A binder for this site on a bacterial gamma-glutamylcyclotransferase had to fit a chemically mixed surface. Small and medium nonpolar side chains on the strands lay beside a proline-glycine turn, a helix rich in uncharged polar groups, and a loop bearing charges. The problem was to cover the greasy parts without burying polar atoms that then had no partner. All structures and binding effects described here were computed from modelled interfaces, and none was measured.

Target sequence: MAMALVFQYGSNCLESQINSKDRLCGDAKFIEIAETVDDFVLAFDVWSTGRQCAASDILSSPGVKVWGVLYDVPDFLIERKTAAAQNRKSLDAIEGEGTNYKRETIDVRQHSGPIVKALTYRVRNPKPDLHTSLEYVGYIVDGLRERGVREDYIAQVKNLAATNNPAIATQVQEL

Starting nanobody sequence: EVQLVESGGGLVQAGGSLRLSCVASGILKLGYVNAWYRQPPGNERDWVATIIVDETRYADSVKGRFTVSRDNAKNTLYLQMNSLEPEDTATYYCWDVVRDIWGQGTLVTVSS

Here is the predicted structure of the unmutated complex.
Amino acid sequence: MAMALVFQYGSNCLESQINSKDRLCGDAKFIEIAETVDDFVLAFDVWSTGRQCAASDILSSPGVKVWGVLYDVPDFLIERKTAAAQNRKSLDAIEGEGTNYKRETIDVRQHSGPIVKALTYRVRNPKPDLHTSLEYVGYIVDGLRERGVREDYIAQVKNLAATNNPAIATQVQEL
Amino acid sequence: EVQLVESGGGLVQAGGSLRLSCVASGILKLGYVNAWYRQPPGNERDWVATIIVDETRYADSVKGRFTVSRDNAKNTLYLQMNSLEPEDTATYYCWDVVRDIWGQGTLVTVSS
């Protein structure tokens, strides 16, 4: 079965999120934690109707890397047509490809060292005045922790979320 | 609506120091992901430094000589430049990364 590498930096860092029954149903296989080779910063700049908050993005930002989770996903689950042919929901549909997000290929460095090309999803039209939520950020933090991402990166995620939404600033630091 | 205004540039002798300021104006406060870039005469913009909330990153060419900081009460980003060299001559720009807003720039000229 053909497989695609997918880099996740948002709520899908948590395996129970990406593999839920209304998403990939257990078919996303964890490979390793990885960081972006090119310079990006995590941002919250697109409205998610399903989450009722600003969802995550990565923006070009010099001197900064994003950590996330690298998954192996059956290739037929990437695009809507091939997934629908198997009565499945695609990752493109889950990510809102074509509207909020665009599927792109980026280079990531696995924690073990090798650089690989992986699919990821970036926001098409970033909007800077949206606020994320405690629950959404909690999925990112939990996902990164379950895979052993360094606490200094997790602290950066919390600090960015606190800055984005002052209303959750105290609670987000307790995640 | 948010505008970034750099100041503090000028002529300085090699070995000298300058502090640049970048003030965010309008209703919105200075963002927490900001960068300094510089454009030497006749060249492209080069990255200088990034501040992410309270963490800092520097280009190799300025490490140990330049310090970026933020004063949230004054809505101001600073770039302290020490041990200046003629190669530091450039127009310096601040950038709000999330909003993708650039300031107008402030010229720094370092004489030998």

Numbering runs sequentially along each chain rather than following an antibody scheme, and every edit was in the nanobody.

In the starting model, the nanobody's CDR1 placed Y32 against target T163 and V33 against target V41. Framework residues Y37 and W47 met the target's P62–G63 turn, whose backbone formed hydrogen bonds with T50 and R57 of CDR2. That CDR also reached the target helix around Q156, while CDR3 lay against target S61 and P128. Each design was compared with the parent sequence, meaning the best one up to that point.

## Design 1: V98→M

V98→M, in CDR3, was predicted to be advantageous. Valine had rested on target P128, whereas methionine reached A43 on a target strand. A longer, flexible nonpolar chain plausibly suited that small hydrophobic surface, although the nanobody's I52 and V53 lost contacts with the target helix. This design became the parent sequence.

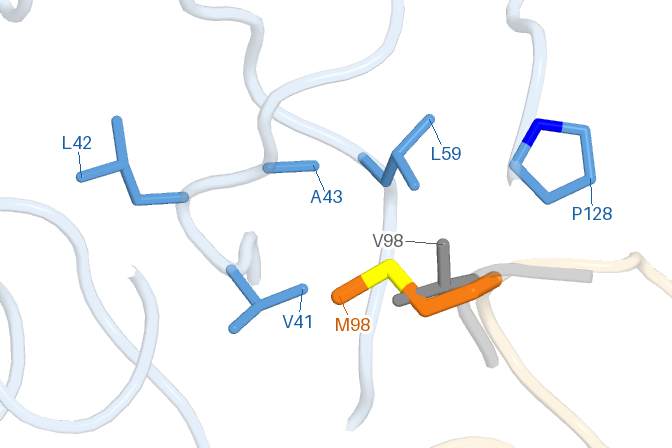
V98→M is shown near target A43, L59 and P128, with the old side chain gray, the new one orange and target residues blue. In every panel, a dashed line is a polar contact in that particular model; the discussion ignores those that don't recur across predictions.

## Design 2: R57→Y

With R57→Y in CDR2, the design underperformed in silico. Arginine had lain against target G63 and hydrogen-bonded to its backbone. Tyrosine instead touched target V64 and bonded to Q156, while the nanobody's I52 and V53 gained packing. These gains apparently did not make up for leaving the turn, where glycine exposes the backbone to a long, slender side chain. R57 stayed.

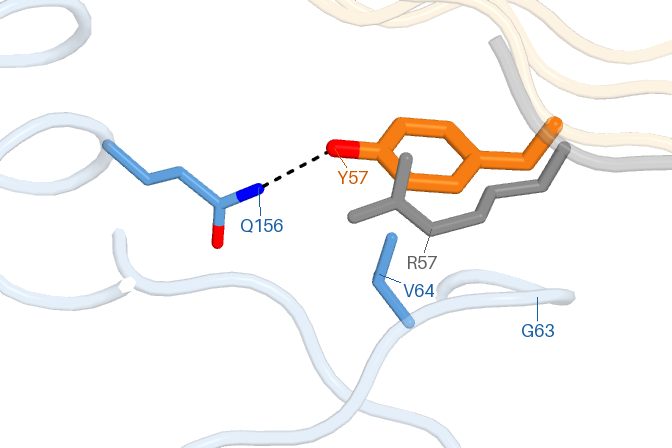
R57→Y is shown with target G63, V64 and Q156.

## Design 3: G31→K

The CDR1 edit G31→K outperformed the parent sequence in silico by a wide margin. Glycine had made no steady contact, but lysine lay against T163 on the target helix, and the nanobody's V53 regained target N159. Lysine's hydrocarbon stem can cover a threonine while its charged tip stays in water, which may explain the gain. K31 was carried forward.

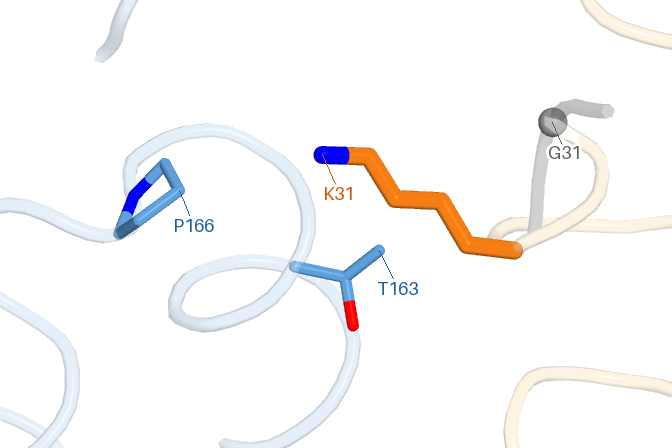
G31→K is shown near target T163 and P166, with the old binder laid onto the new pose.

## Design 4: D100→K

Reversing a CDR3 charge with D100→K was predicted to be advantageous. Neither side chain touched the target steadily. Elsewhere, the nanobody's Y32 gained target A43 as M98 left it, R57 lost its bond to target G63, and W95 slipped off target P62. These contacts did not explain the result, though an effect on loop shape or overall charge was possible. K100 joined the parent sequence.

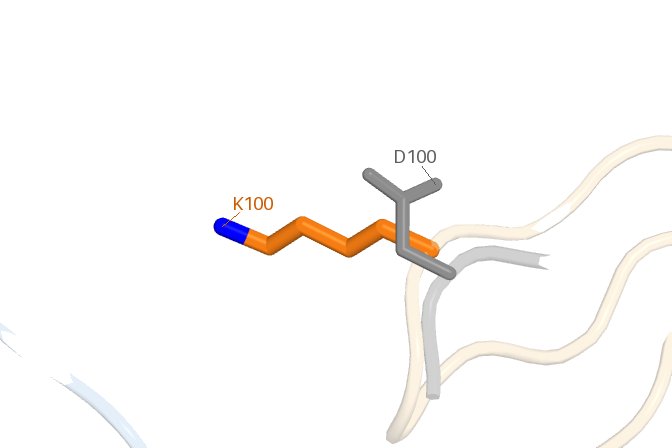
D100→K is shown with no target residue close enough to be drawn.

## Design 5: K31→Q

K31→Q was predicted to be tolerated, leaving the design about level with the parent sequence. Glutamine lay against target T163 as lysine had, and the nanobody's M98 returned to target A43. This suggested that reach mattered more here than positive charge. With no clear gain, K31 was retained.

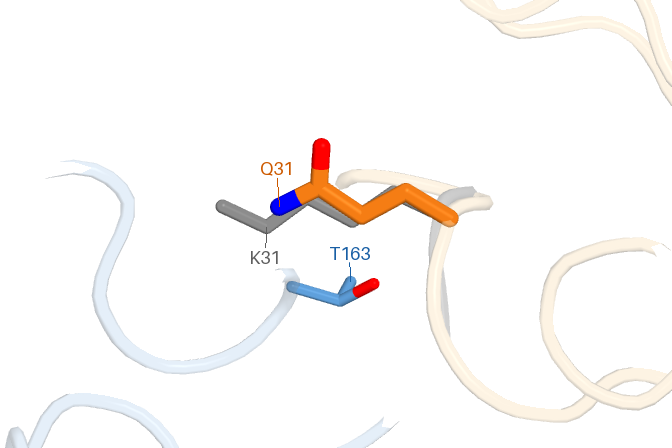
K31→Q is shown beside target T163.

## Design 6: K31→D

At the same position, K31→D was predicted to be severely damaging. Aspartate lost the contact with target T163, and the neighbouring nanobody residue Y32 lost both its hydrogen bond to the target's L42 backbone and its packing on A43. Aspartate was probably too short to cover the threonine, and its charge may have disturbed the loop. The edit was dropped.

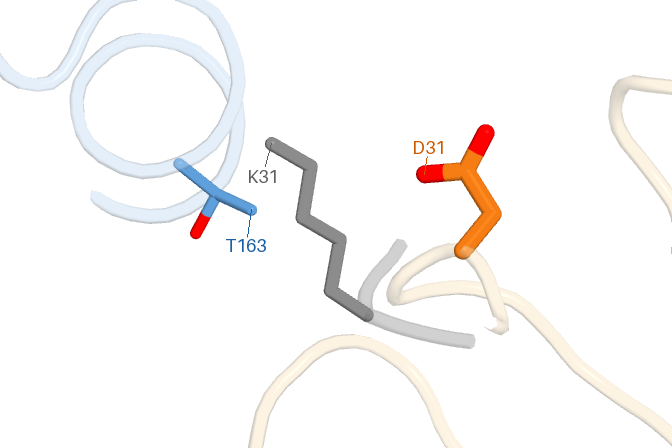
K31→D is shown near target T163.

## Design 7: T50→W

The design carrying T50→W in CDR2 underperformed badly in silico. Threonine had hydrogen-bonded to the backbone of target P62, but with tryptophan the complex could not be modelled with confidence. The likely reason was that a bulky ring system could neither fit against the turn nor stand in for the small hydroxyl. T50 remained.

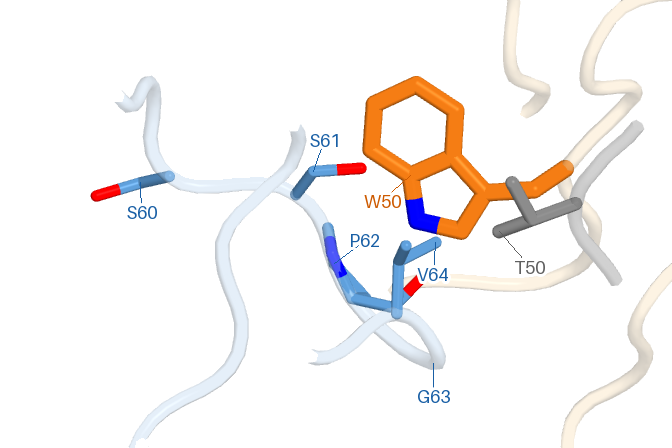
T50→W is shown with the target stretch from S60 to V64.

## Design 8: Y32→W

Enlarging the CDR1 aromatic through Y32→W was predicted to be tolerated, with essentially no net change. Tyrosine had bonded to the target's L42 backbone and packed against A43, L160 and T163. Tryptophan gave up the bond but kept that packing and added target V41 and L59. The nanobody's I52 and V97 lost target Q156 and L59, respectively. Broader nonpolar coverage seemed to balance the losses, and the parent sequence kept Y32.

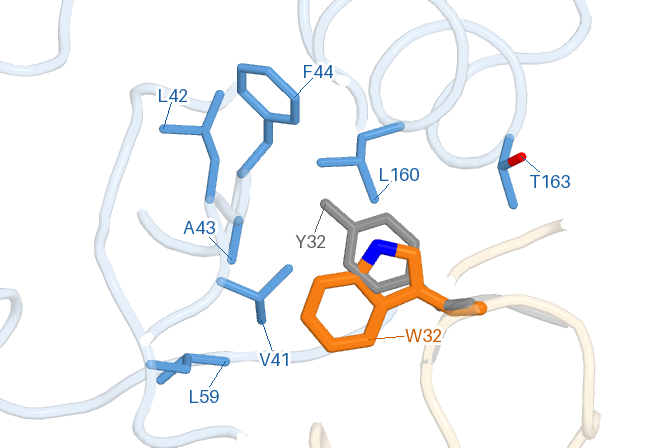
Y32→W is shown among target V41, L42, A43, L59, L160 and T163.

## Design 9: I52→T

I52→T, in CDR2, was predicted to be damaging. Isoleucine had packed against target V64 and Q156, whereas threonine only grazed V64. The nanobody's D54 gained a hydrogen bond to target N159, but the smaller, more polar residue at 52 probably left the space between loop and helix underfilled. The edit was not kept.

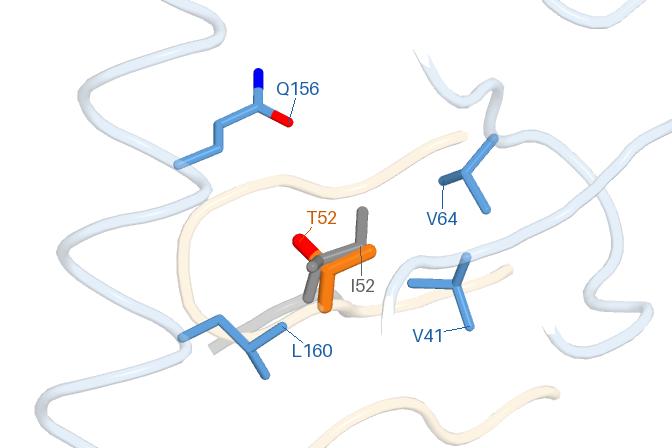
I52→T is shown with target V41, V64, Q156 and L160.

## Design 10: Y32→F, M98→R, R99→Y

Together, Y32→F in CDR1 and M98→R and R99→Y in CDR3 underperformed in silico. Phenylalanine kept nonpolar packing but lost the bond to target L42 and the contact with T163. Methionine at 98 had by now settled on target L59 and P128, and arginine kept only P128. Tyrosine at 99 stayed on P128 but gave up a salt bridge with target D129. Any of these losses could have contributed, and the parent sequence stood.

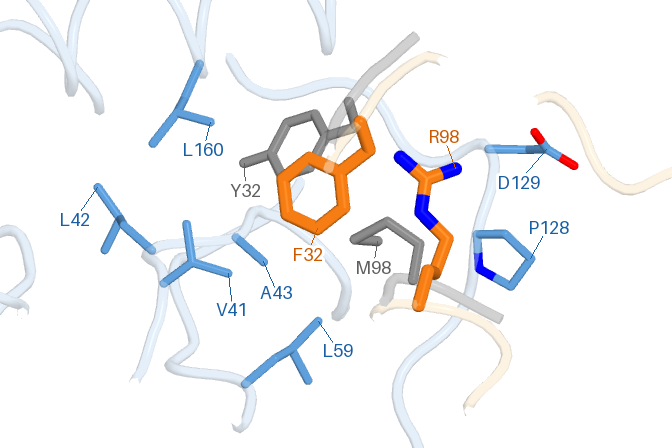
Y32→F and M98→R are shown near target L42, A43, L59, P128 and L160.

## Design 11: K31→F, Y32→R, V97→I

Combining K31→F and Y32→R in CDR1 with V97→I in CDR3 was predicted to be highly damaging. No reliable pose emerged to compare with the old contacts, which included V97 on target L59 and S61. Putting arginine's charge into the largely nonpolar site of Y32 was a plausible problem, but it was not tested alone. All three edits were discarded.

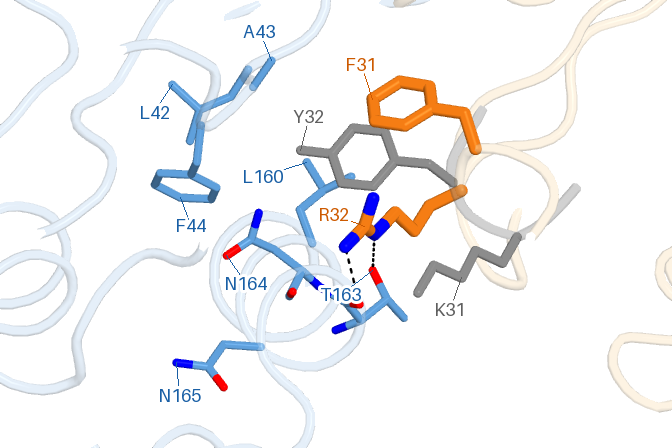
Y32→R and K31→F are shown near target L42, A43, L160 and T163.

## Design 12: V33→D, D54→G, R99→M

With V33→D, D54→G and R99→M, one in each CDR, the design underperformed greatly in silico. Its placement on the target was uncertain. Nanobody V33 had packed against target V41, D54 had only brushed N159, and R99 had paired with D129. Burying a carboxylate against valine would be costly, although the other edits may have shared the blame. The parent sequence was unchanged.

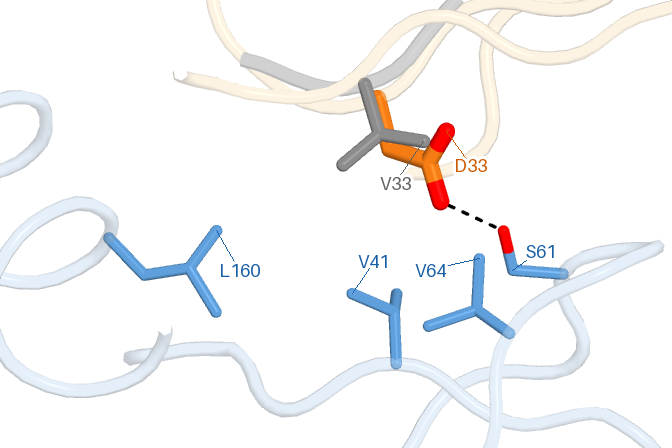
V33→D is shown with target V41, S61, V64 and L160.

## Design 13: Y32→Q, T50→D, D54→A

Y32→Q in CDR1, together with T50→D and D54→A in CDR2, was predicted to be severely damaging. The model gave no trustworthy arrangement of the chains. Glutamine removed the ring that had spanned the target's strand and helix, and aspartate replaced the hydroxyl bonded to target P62 with a group that normally cannot donate a hydrogen bond. The effects could not be separated, and none of the edits was kept.

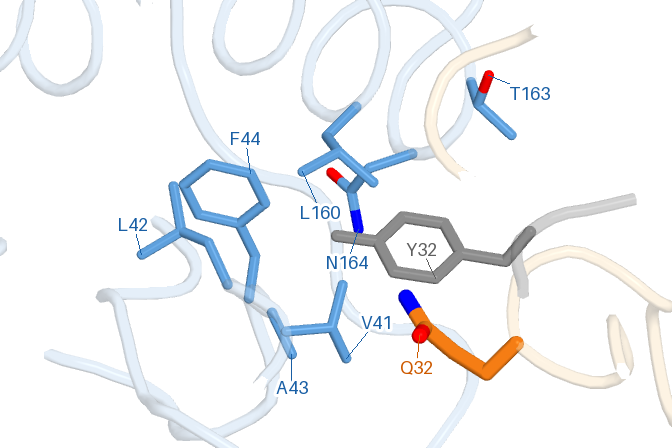
Y32→Q is shown near target L42, A43, L160 and T163.

## Design 14: A35→V, V97→A, R99→L

The combination of A35→V in CDR1 with V97→A and R99→L in CDR3 underperformed in silico. Valine at 35 sat more firmly on target P62 than alanine had. However, alanine at 97 only skimmed target L59 and S60, and leucine at 99 lost the D129 salt bridge and hardly reached P128. Nanobody K100 also came near the like-charged target R122. A looser CDR3 probably outweighed the gain at the turn, and the design was set aside.

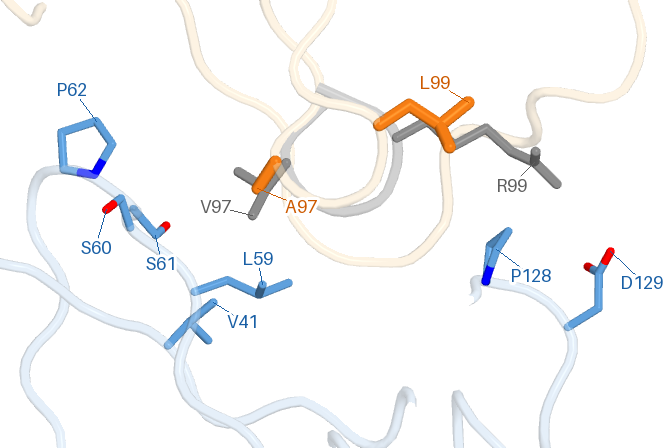
V97→A and R99→L are shown with target L59, S60, S61, P128 and D129.

## Design 15: I52→L, V53→P, R99→Y

I52→L and V53→P in CDR2, with R99→Y in CDR3, outperformed the parent sequence in silico. Leucine kept target V64 and Q156, and proline kept N159, L160 and T163. Tyrosine held target P128 without the D129 salt bridge. The nanobody's D54 now packed against and hydrogen-bonded to target N159, and A35 settled on P62, while V97 left S61. Proline may have stiffened CDR2 in a useful shape, but no edit could be credited alone, and R99→Y had also appeared in the underperforming design 10. All three were kept.

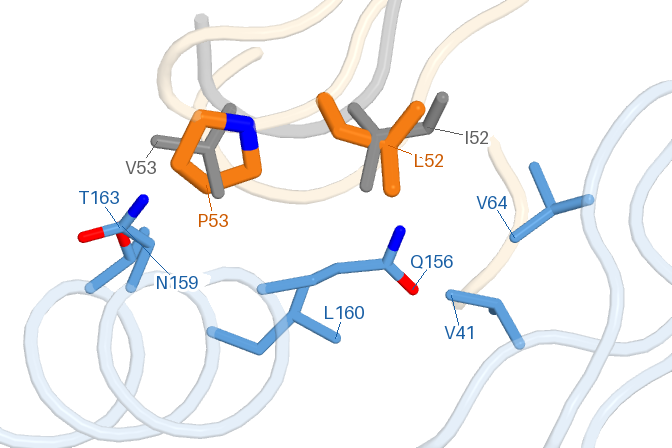
V53→P and I52→L are shown with target V64, Q156, N159, L160 and T163.

## What the predictions favored

Design 15 was the best overall, far outperforming the starting nanobody in silico with a confidently modelled interface. It carried G31→K, I52→L, V53→P, V98→M, R99→Y and D100→K.

Final sequence: EVQLVESGGGLVQAGGSLRLSCVASGILKLKYVNAWYRQPPGNERDWVATILPDETRYADSVKGRFTVSRDNAKNTLYLQMNSLEPEDTATYYCWDVMYKIWGQGTLVTVSS

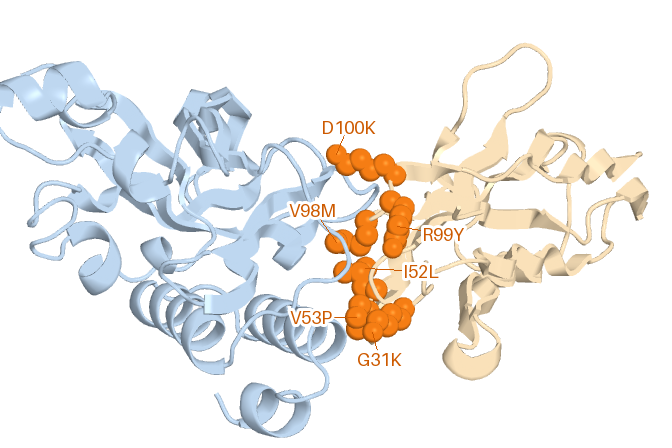
The whole final complex is shown with the target pale blue, the binder pale orange and the side chains that differ from the start as orange spheres.

Where the target's strands met its helix, the predictions favored a large aromatic at nanobody position 32, with tyrosine and tryptophan about equal. Position 31 was best served by lysine or glutamine, long enough to reach target T163. Along the helix, the best design had nonpolar residues at 52 and 53, with D54 and E55 bonding to target N159 and Q156.

At the target's P62–G63 turn, the predictions favored the small hydroxyl of nanobody T50 and arginine at 57, alongside Y37, W47 and W95, which were never varied. In CDR3, the favored arrangement put V97 and M98 on target L59, with M98 and Y99 covering P128. The salt bridge to target D129 appeared dispensable, and lysine at nanobody position 100 was preferred without a clear structural reason.

The clearest things to avoid in the nanobody were aspartate at 31, tryptophan's bulk at 50, a small polar residue at 52 and tyrosine at 57. Combined edits also warned, less firmly, against polar or charged residues at 32 and 33, aspartate at 50, and shrinking the side chain at 97.